The target is small ribosomal subunit protein uS19 from Candidatus Vidania fulgoroideae.

Target sequence: MKFCDFKLLKKINNYYEGKIKFIKTWSRSSTILPKFVGLTIFVHNGKKHIPVYVSENMIGYKIGEFSHTKISPKHKK

Starting antibody Fv, numbered sequentially along each chain: VH: EVKLEESGGGLVQAGGSMKLSCVASGFTFSDYDMNWVRQSPEKGLEWVAEIRSPRFSGATHYAESVKGRFSISRDDSRSTVYLQMNNLRAEDTGIYYCTRNSRDVGVVFDYWGQGTSVTVSS VL: DIVLTQSPASLAVSPGQRATISCRPSESPSDDDDILMNWFQQKPGQPPKLLIYAEFLLASGVPARFTGSGSGTDFSLNIHPMEEDDIAMYFCQQVTETSYTFGGGTKLEIK

Co-folded model of the target and the binder:
Amino acid sequence: MKFCDFKLLKKINNYYEGKIKFIKTWSRSSTILPKFVGLTIFVHNGKKHIPVYVSENMIGYKIGEFSHTKISPKHKK
Amino acid sequence: EVKLEESGGGLVQAGGSMKLSCVASGFTFSDYDMNWVRQSPEKGLEWVAEIRSPRFSGATHYAESVKGRFSISRDDSRSTVYLQMNNLRAEDTGIYYCTRNSRDVGVVFDYWGQGTSVTVSS
Amino acid sequence: DIVLTQSPASLAVSPGQRATISCRPSESPSDDDDILMNWFQQKPGQPPKLLIYAEFLLASGVPARFTGSGSGTDFSLNIHPMEEDDIAMYFCQQVTETSYTFGGGTKLEIK
């Protein structure tokens, strides 16, 4: 069963209900769910929170995979 | 090419009402949250109201200083956000800016209009 | 309600030197996850322009001589080296769960 942090899920619901204006999380291991699509989530990269805009093709991945360091990767694919 | 153009300001007596408009162009207006921010020499910058995009339920939020007196609304077919101001007070005097929230970051005001001046006389 | 106190209210700095502007929230948040701090520059006759968001991150097109720092109840904007183009008002802004709050502003001038 894929992991998703309960605090993150609660923040996402609160955001849709208009109770909060932004979503910060430390949970890099949370799985991206369909209801995340179209949101910007501030995800900690080990140093600071980075905004991650969630698109449909990201569903099923761990959200931490998209919270990169500021330093551009050398070549990667 | 993002443009935000406020209008509707002017002189109004205390206790009166005024409606501001902000016409947007250069982006898909219905995708963005919109805000009003005012500025005066005495108080500096002061957030006034927010209206979320329809995707986020069109929720509205207000600064405590304007709750119950001001109403923010939007007409996505006209790419326009409005601020209805009722029971105006001298402390509401200032320049009113229309701003857009960044879509990529969410909670930052990335584009601003030039502002419209509101003067509330006693 | 949170009040953001900026200091100093006015600052004069020679070109090439360091300018430091402080922003201090009136309340200590119980969880840093509930706070986000931004910085704006406003030149005369213009609307504000975003400089730094989420405490540390540079907005697009902003030169690296601008840096943000701090946490909790102590935030600062640093400009080094100071350039003549940096003459402006500077405002911090806190985003909370329900609102946006601006600091009172700091006027930066050439000494």

All structures and outcomes are computed rather than measured, with each mutation's effect inferred from how a model rates the predicted interface.

## Step 1: VL 97

Problem: The starting design is the first template. What happens when VL Glu97, in CDR-L3, changes to Asn?

Solution: Predicted binding is stronger, and this becomes the template. Both residues rest against target Ile20, but Asn lacks Glu's backbone hydrogen bond to target Lys21 in this model. Contact with target Ile50 also passes from VL Leu57 to VL Phe56. These shifts do not explain the gain.

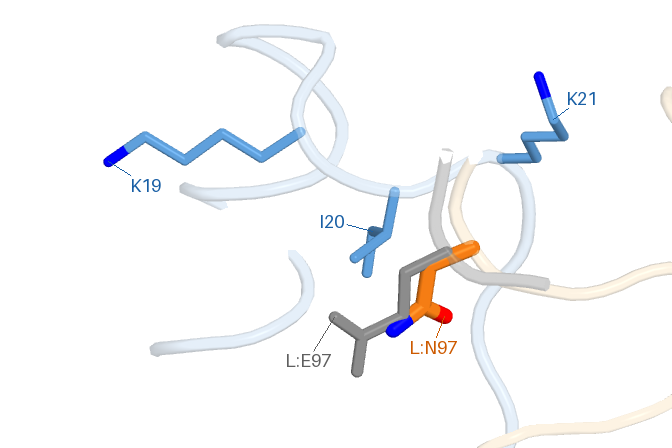
VL Glu97 to Asn beside target Lys19, Ile20 and Lys21, with the old side chain gray, the new one orange and the target blue. Throughout, dashed lines are the polar contacts of just the one model drawn; the description keeps to bonds found in a majority of the models.

## Step 2: VH 55

Problem: How does VH Arg55 to Lys, in CDR-H2, affect the design?

Solution: The mutation is predicted to be neutral, so the template stays. Arg only grazes target Tyr16, Gly38 and Leu39, and Lys grazes just Gly38. With such light contact, either long, positive side chain seems to serve.

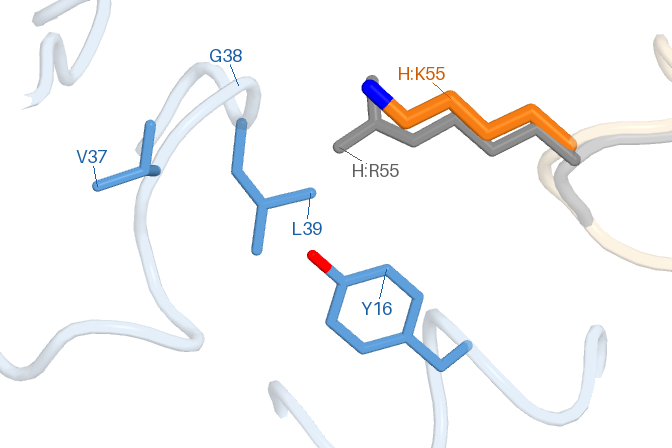
VH Arg55 to Lys near target Tyr16, Val37, Gly38 and Leu39.

## Step 3: VH 33

Problem: What follows from VH Asp33 to Tyr in CDR-H1?

Solution: The mutation is predicted to improve binding and joins the template. Asp makes no consistent contact, whereas the longer, aromatic Tyr packs against target Tyr15 and hydrogen-bonds to it. VH Arg52 also gains packing on that residue and hydrogen bonds to the backbone of target Tyr15 and Ile20. The new ring probably helps both directly and by settling its neighbor.

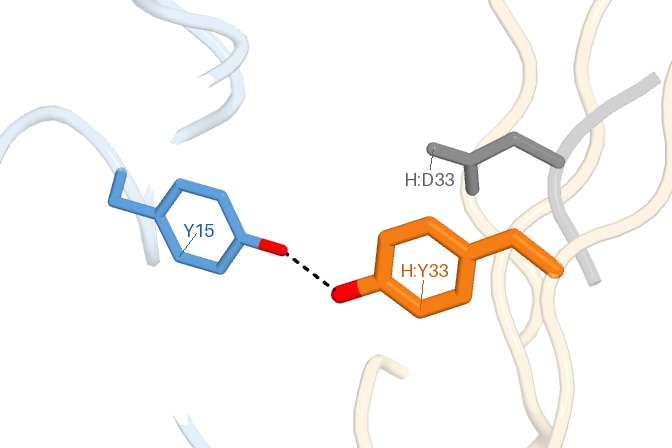
VH Asp33 to Tyr beside target Tyr15.

## Step 4: VL 35

Problem: Does VL Ile35 to Ser, in CDR-L1, make a difference?

Solution: Predicted binding is essentially unchanged, and Ile stays. Both residues hydrogen-bond to target Lys24 through their own backbone, which may be why the side chain matters little. Packing on that lysine passes from VL Asp34 to VL Leu36.

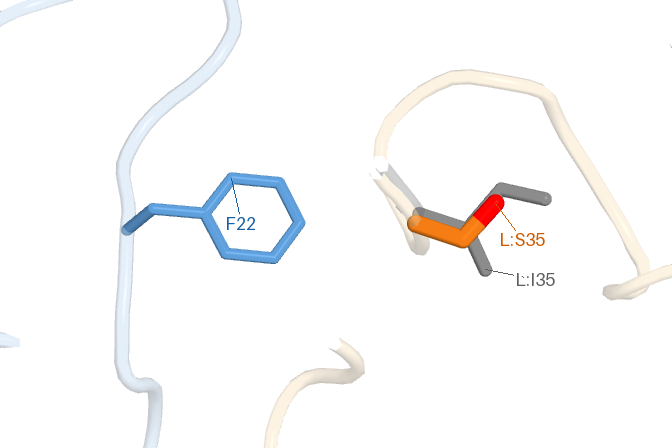
VL Ile35 to Ser near target Phe22.

## Step 5: VH 52 and 55

Problem: How does CDR-H2 respond to VH Arg52 to Phe together with VH Arg55 to Thr?

Solution: The pair is predicted to impair binding and is dropped. VH Phe52 lies against target Gly18, giving up Arg's packing on target Tyr15 and its hydrogen bonds to the target backbone. VH Arg55, which in this template bonds to target Tyr16 and the backbone of target Val37, gives way to a Thr without lasting contact. Losing these long hydrogen-bond donors is a plausible cause, though neither mutation is isolated.

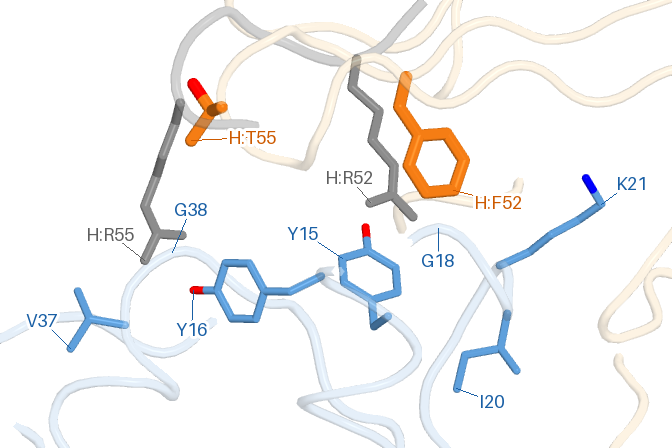
VH Arg52 to Phe and Arg55 to Thr near target Tyr15, Tyr16, Gly18, Ile20, Lys21, Val37 and Gly38.

## Step 6: VL 95

Problem: What does VL Val95 to Tyr do in CDR-L3?

Solution: Predicted binding is much weaker, so Val remains. Tyr touches target Phe22 as Val does, but VH Val105 loses target Phe42 and VH Val107 loses target Lys21. The large ring may crowd CDR-H3 out of position.

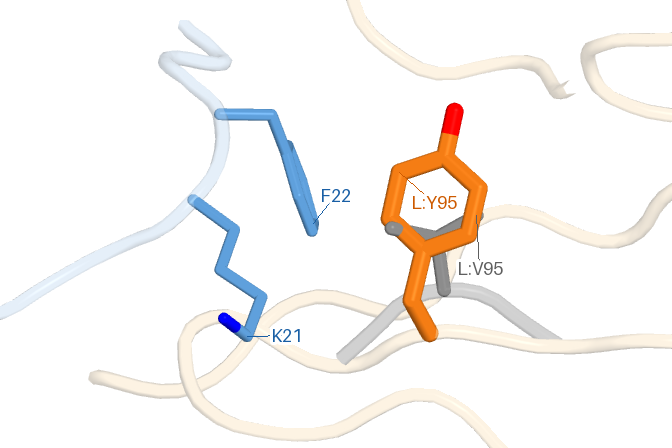
VL Val95 to Tyr beside target Lys21 and Phe22.

## Step 7: VH 56

Problem: VH Phe56 to Tyr adds a hydroxyl in CDR-H2. With what result?

Solution: It is predicted to diminish binding sharply and is discarded. Phe nestles against target Tyr15, Tyr16 and Leu39. Tyr keeps the latter two and bonds to the backbone of target Gly38, but loses target Tyr15. Accommodating the hydroxyl may pull the ring from its hydrophobic seat.

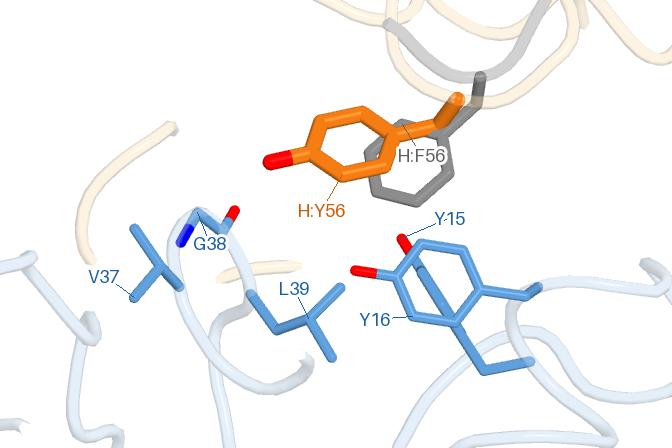
VH Phe56 to Tyr among target Tyr15, Tyr16, Val37, Gly38 and Leu39.

## Step 8: VL 57 and 58

Problem: What comes of combining VL Leu57 to Trp and VL Leu58 to Tyr in CDR-L2?

Solution: The combination is predicted to be deleterious, and both leucines stay. VL Leu57 packs on target Ile50 and Pro51; Trp keeps Ile50, trades Pro51 for target Ile71 and bonds to the backbone of target His49. VL Tyr58 reaches target Lys74, where Leu had no regular partner. The added contacts leave the decline unexplained, and either mutation could be responsible.

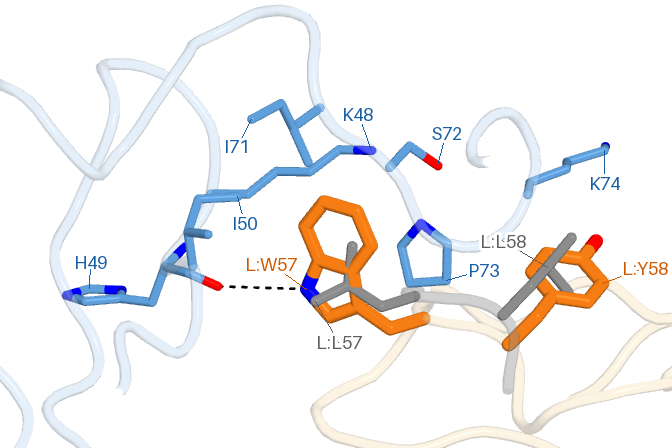
VL Leu57 to Trp and Leu58 to Tyr near target Lys48, His49, Ile50, Ile71, Ser72, Pro73 and Lys74.

## Step 9: VL 58 and 97

Problem: How do VL Leu58 to Ile and VL Asn97 to Asp fare together?

Solution: The pair is predicted to be neutral and is not adopted. Neither Leu nor Ile at VL 58 engages the target steadily. At VL 97, Asp matches the current template's Asn, packing on target Ile20 and making a backbone hydrogen bond with target Lys21. Tolerance of Asp suggests that step 1's gain owes more to a shorter side chain than to lost charge.

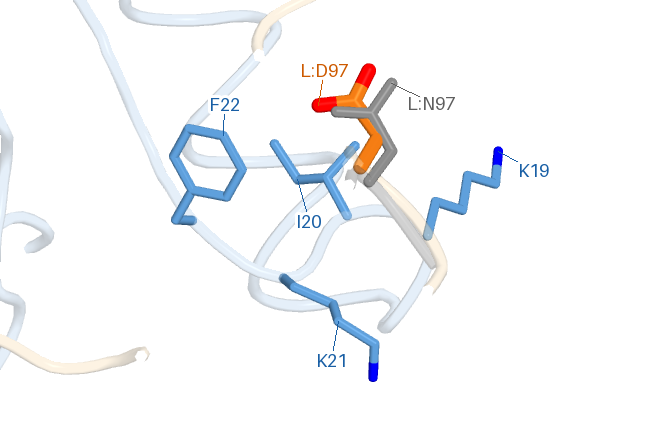
VL Asn97 to Asp beside target Lys19, Ile20, Lys21 and Phe22.

## Step 10: VL 60

Problem: What is the effect of VL Ser60 to Asp in CDR-L2?

Solution: Predicted binding is weaker, and Ser is retained. Ser has no stable contact, while Asp brushes target Lys74 without forming a salt bridge. VH Val105 loses its packing on target Phe42, which may contribute, although the link to this mutation is unclear.

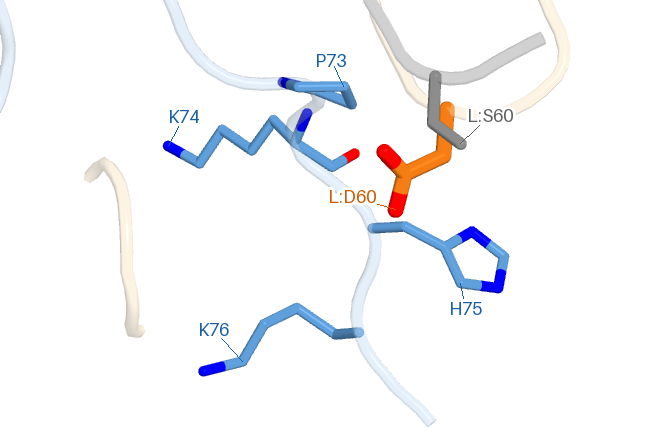
VL Ser60 to Asp near target Pro73, Lys74, His75 and Lys76.

## Step 11: VH 107

Problem: In CDR-H3, what happens with VH Val107 to Gln?

Solution: The mutation is predicted to impair binding severely, so the template is unchanged. Val packs on target Lys21, Phe22 and Phe42. Gln keeps the first two and adds hydrogen bonds to target Tyr15 and the backbone of target Lys21, but both it and VH Val105 lose target Phe42. Polar bonds apparently cannot replace compact hydrophobic packing here.

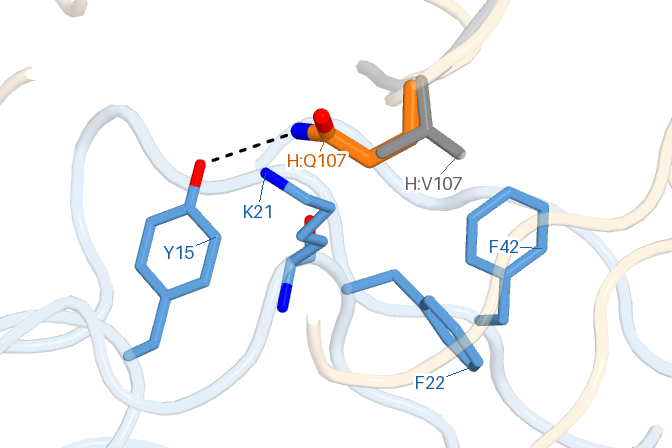
VH Val107 to Gln among target Tyr15, Lys21, Phe22 and Phe42.

## Step 12: VH 52 and VL 54

Problem: What results from VH Arg52 to Ile alongside VL Ala54 to Val, in CDR-L2?

Solution: Predicted binding is far weaker, and neither mutation is kept. VH Ile52 merely skims target Gly18, losing Arg's contacts with target Tyr15 and Ile20, while VH Ser57 picks up target Glu17. VL Val54 presses on target Phe42, which Ala only grazes. Lost hydrogen bonds, crowding or both could be the cause.

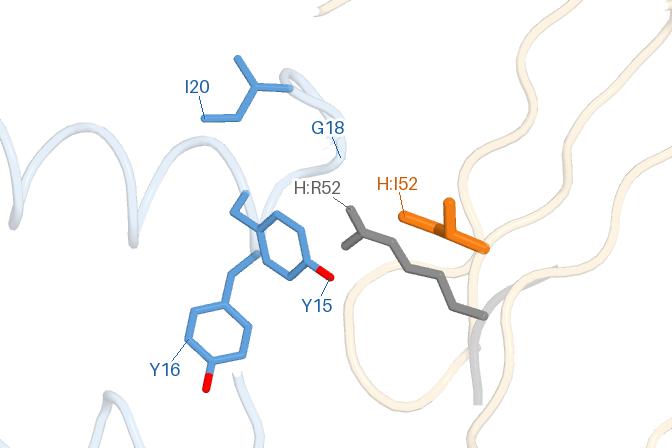
VH Arg52 to Ile near target Tyr15, Tyr16, Gly18 and Ile20.

## Step 13: VL 54

Problem: How does VL Ala54 to Leu fare on its own?

Solution: It is predicted to be strongly deleterious, so Ala stays. Leu turns a glancing contact with target Phe42 into packing on both Phe42 and target Pro51. Despite the matching hydrophobic chemistry, the space probably suits only a small residue, which would also fit the Val result in step 12.

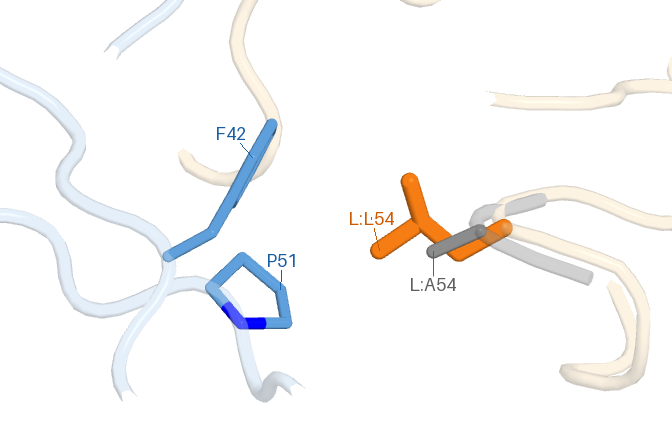
VL Ala54 to Leu beside target Phe42 and Pro51.

## Step 14: VH 50

Problem: What does VH Glu50 to Met, in CDR-H2, do to the design?

Solution: The mutation is predicted to diminish binding greatly and is set aside. Glu forms a salt bridge with target Lys21, whereas uncharged Met finds no steady partner. The lysine is probably left in the interface without its countercharge.

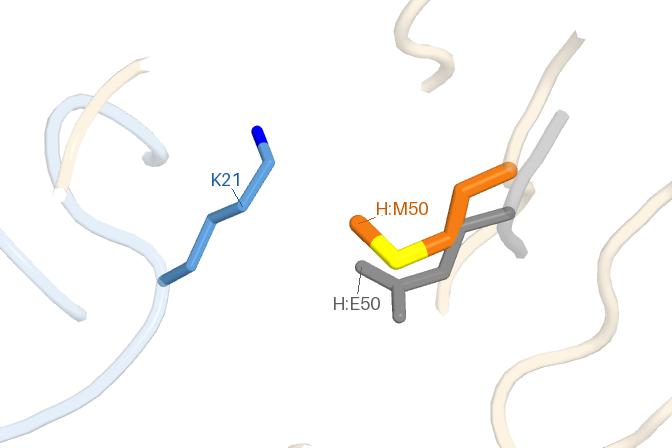
VH Glu50 to Met beside target Lys21.

## Step 15: VH 104 and VL 95

Problem: What happens when VH Asp104 to Lys, in CDR-H3, accompanies VL Val95 to Ile?

Solution: The pair is predicted to boost binding, and both enter the template. VH 104 keeps its backbone hydrogen bond to target Thr40 despite the charge reversal, and VL 95 still packs on target Phe22. Ile may fill that space better than Val without the bulk of Tyr, but the unchanged contacts do not reveal which mutation helps.

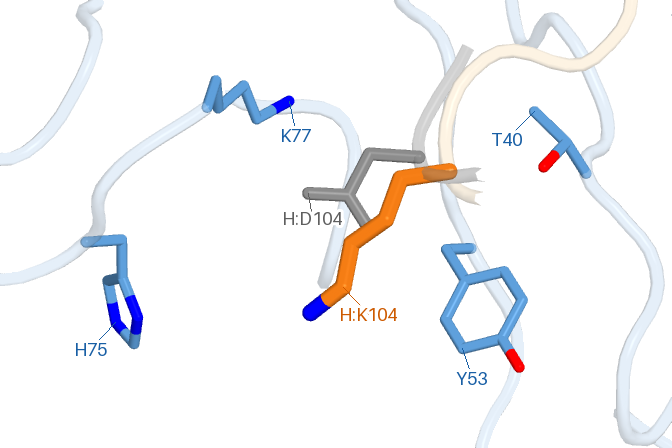
VH Asp104 to Lys near target Thr40, Tyr53, His75 and Lys77.

## Step 16: VH 105

Problem: How does VH Val105 to Ile, in CDR-H3, compare with the template?

Solution: Predicted binding is about the same, and Val remains. Val packs on target Phe42, while Ile packs on target Pro51 instead. One hydrophobic contact seems to substitute for the other.

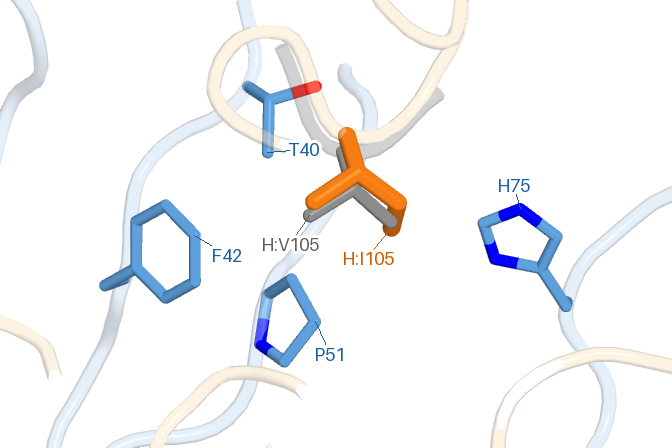
VH Val105 to Ile near target Thr40, Phe42, Pro51 and His75.

## Step 17: VH 50

Problem: What is the outcome of VH Glu50 to Thr?

Solution: Predicted binding is much weaker, so Glu stays. The salt bridge to target Lys21 disappears, and Thr makes no lasting contact. Since both small, polar Thr and long, nonpolar Met fare poorly, the negative charge is probably what counts.

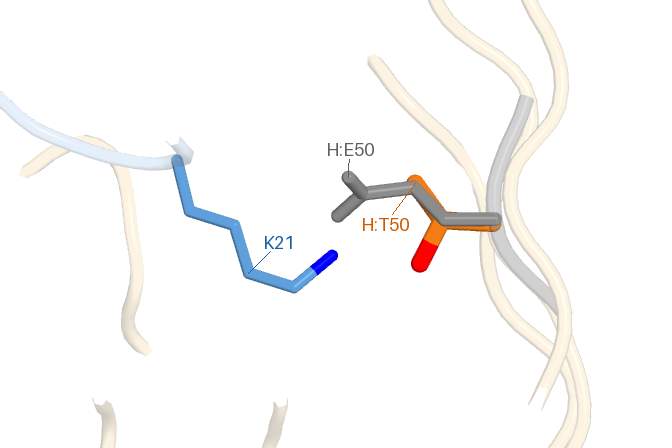
VH Glu50 to Thr beside target Lys21.

## Step 18: VH 104 and VL 99

Problem: What follows from VH Lys104 to Ile plus VL Ser99 to Glu, in CDR-L3?

Solution: Together they are predicted to impair binding markedly and are dropped. VH Ile104 loses the backbone hydrogen bond to target Thr40 and only brushes Thr40 and target Tyr53. VL Glu99, like Ser, just skirts target Lys21. VL Leu36 gains packing on target Lys24, but VH Val105 loses target Phe42 and VH Val107 loses target Lys21. This suggests a displaced CDR-H3, though either mutation could be the source.

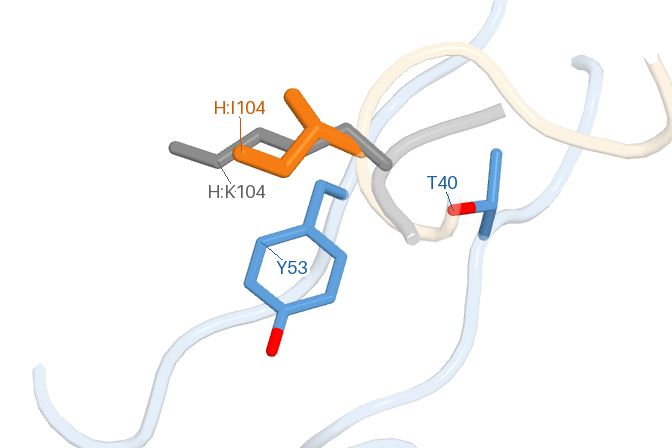
VH Lys104 to Ile beside target Thr40 and Tyr53.

## What this target wants

The best design comes from step 15 and carries VH Asp33 to Tyr, VH Asp104 to Lys, VL Val95 to Ile and VL Glu97 to Asn. Its predicted binding is far stronger than the starting design's, and its interface is modelled with confidence.

Final sequence: VH: EVKLEESGGGLVQAGGSMKLSCVASGFTFSDYYMNWVRQSPEKGLEWVAEIRSPRFSGATHYAESVKGRFSISRDDSRSTVYLQMNNLRAEDTGIYYCTRNSRKVGVVFDYWGQGTSVTVSS VL: DIVLTQSPASLAVSPGQRATISCRPSESPSDDDDILMNWFQQKPGQPPKLLIYAEFLLASGVPARFTGSGSGTDFSLNIHPMEEDDIAMYFCQQITNTSYTFGGGTKLEIK

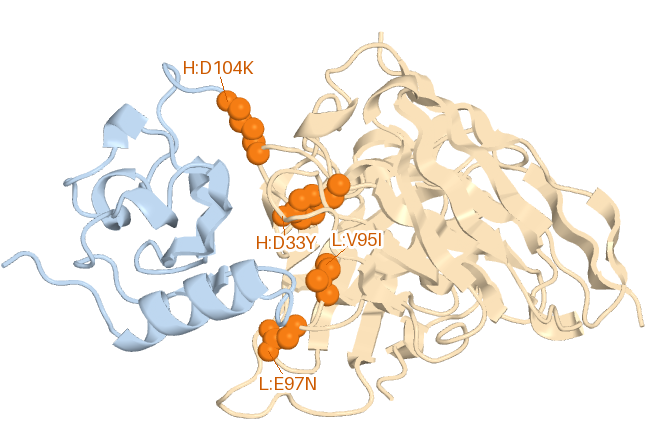
The final complex, with the target pale blue, the binder pale orange and side chains that differ from the start as orange spheres.

Around target Tyr15, Tyr16 and Leu39, the predictions favor Tyr at VH 33 and Phe at VH 56. They also support keeping the hydrogen-bonding Arg at VH 52, although it is replaced only alongside other mutations. At target Lys21, they favor an acidic partner, VH Glu50.

Against target Phe22 and Phe42, the predictions favor modestly sized hydrophobic residues: Val at VH 107, Val or Ile at VH 105, Ile or Val at VL 95, and Ala at VL 54. A short Asn or Asp suits VL 97 beside target Ile20. VL 35 and VH 104 hold target Lys24 and Thr40 through their backbones, with Ile or Ser tolerated at the former and Lys in the best design at the latter.

The predictions argue against removing the charge at VH 50, adding polar groups at VH 56 or VH 107, placing Asp at VL 60, and putting bulky residues at VL 54 or VL 95. On this surface, extra contacts alone do not ensure stronger predicted binding, especially when they displace existing packing.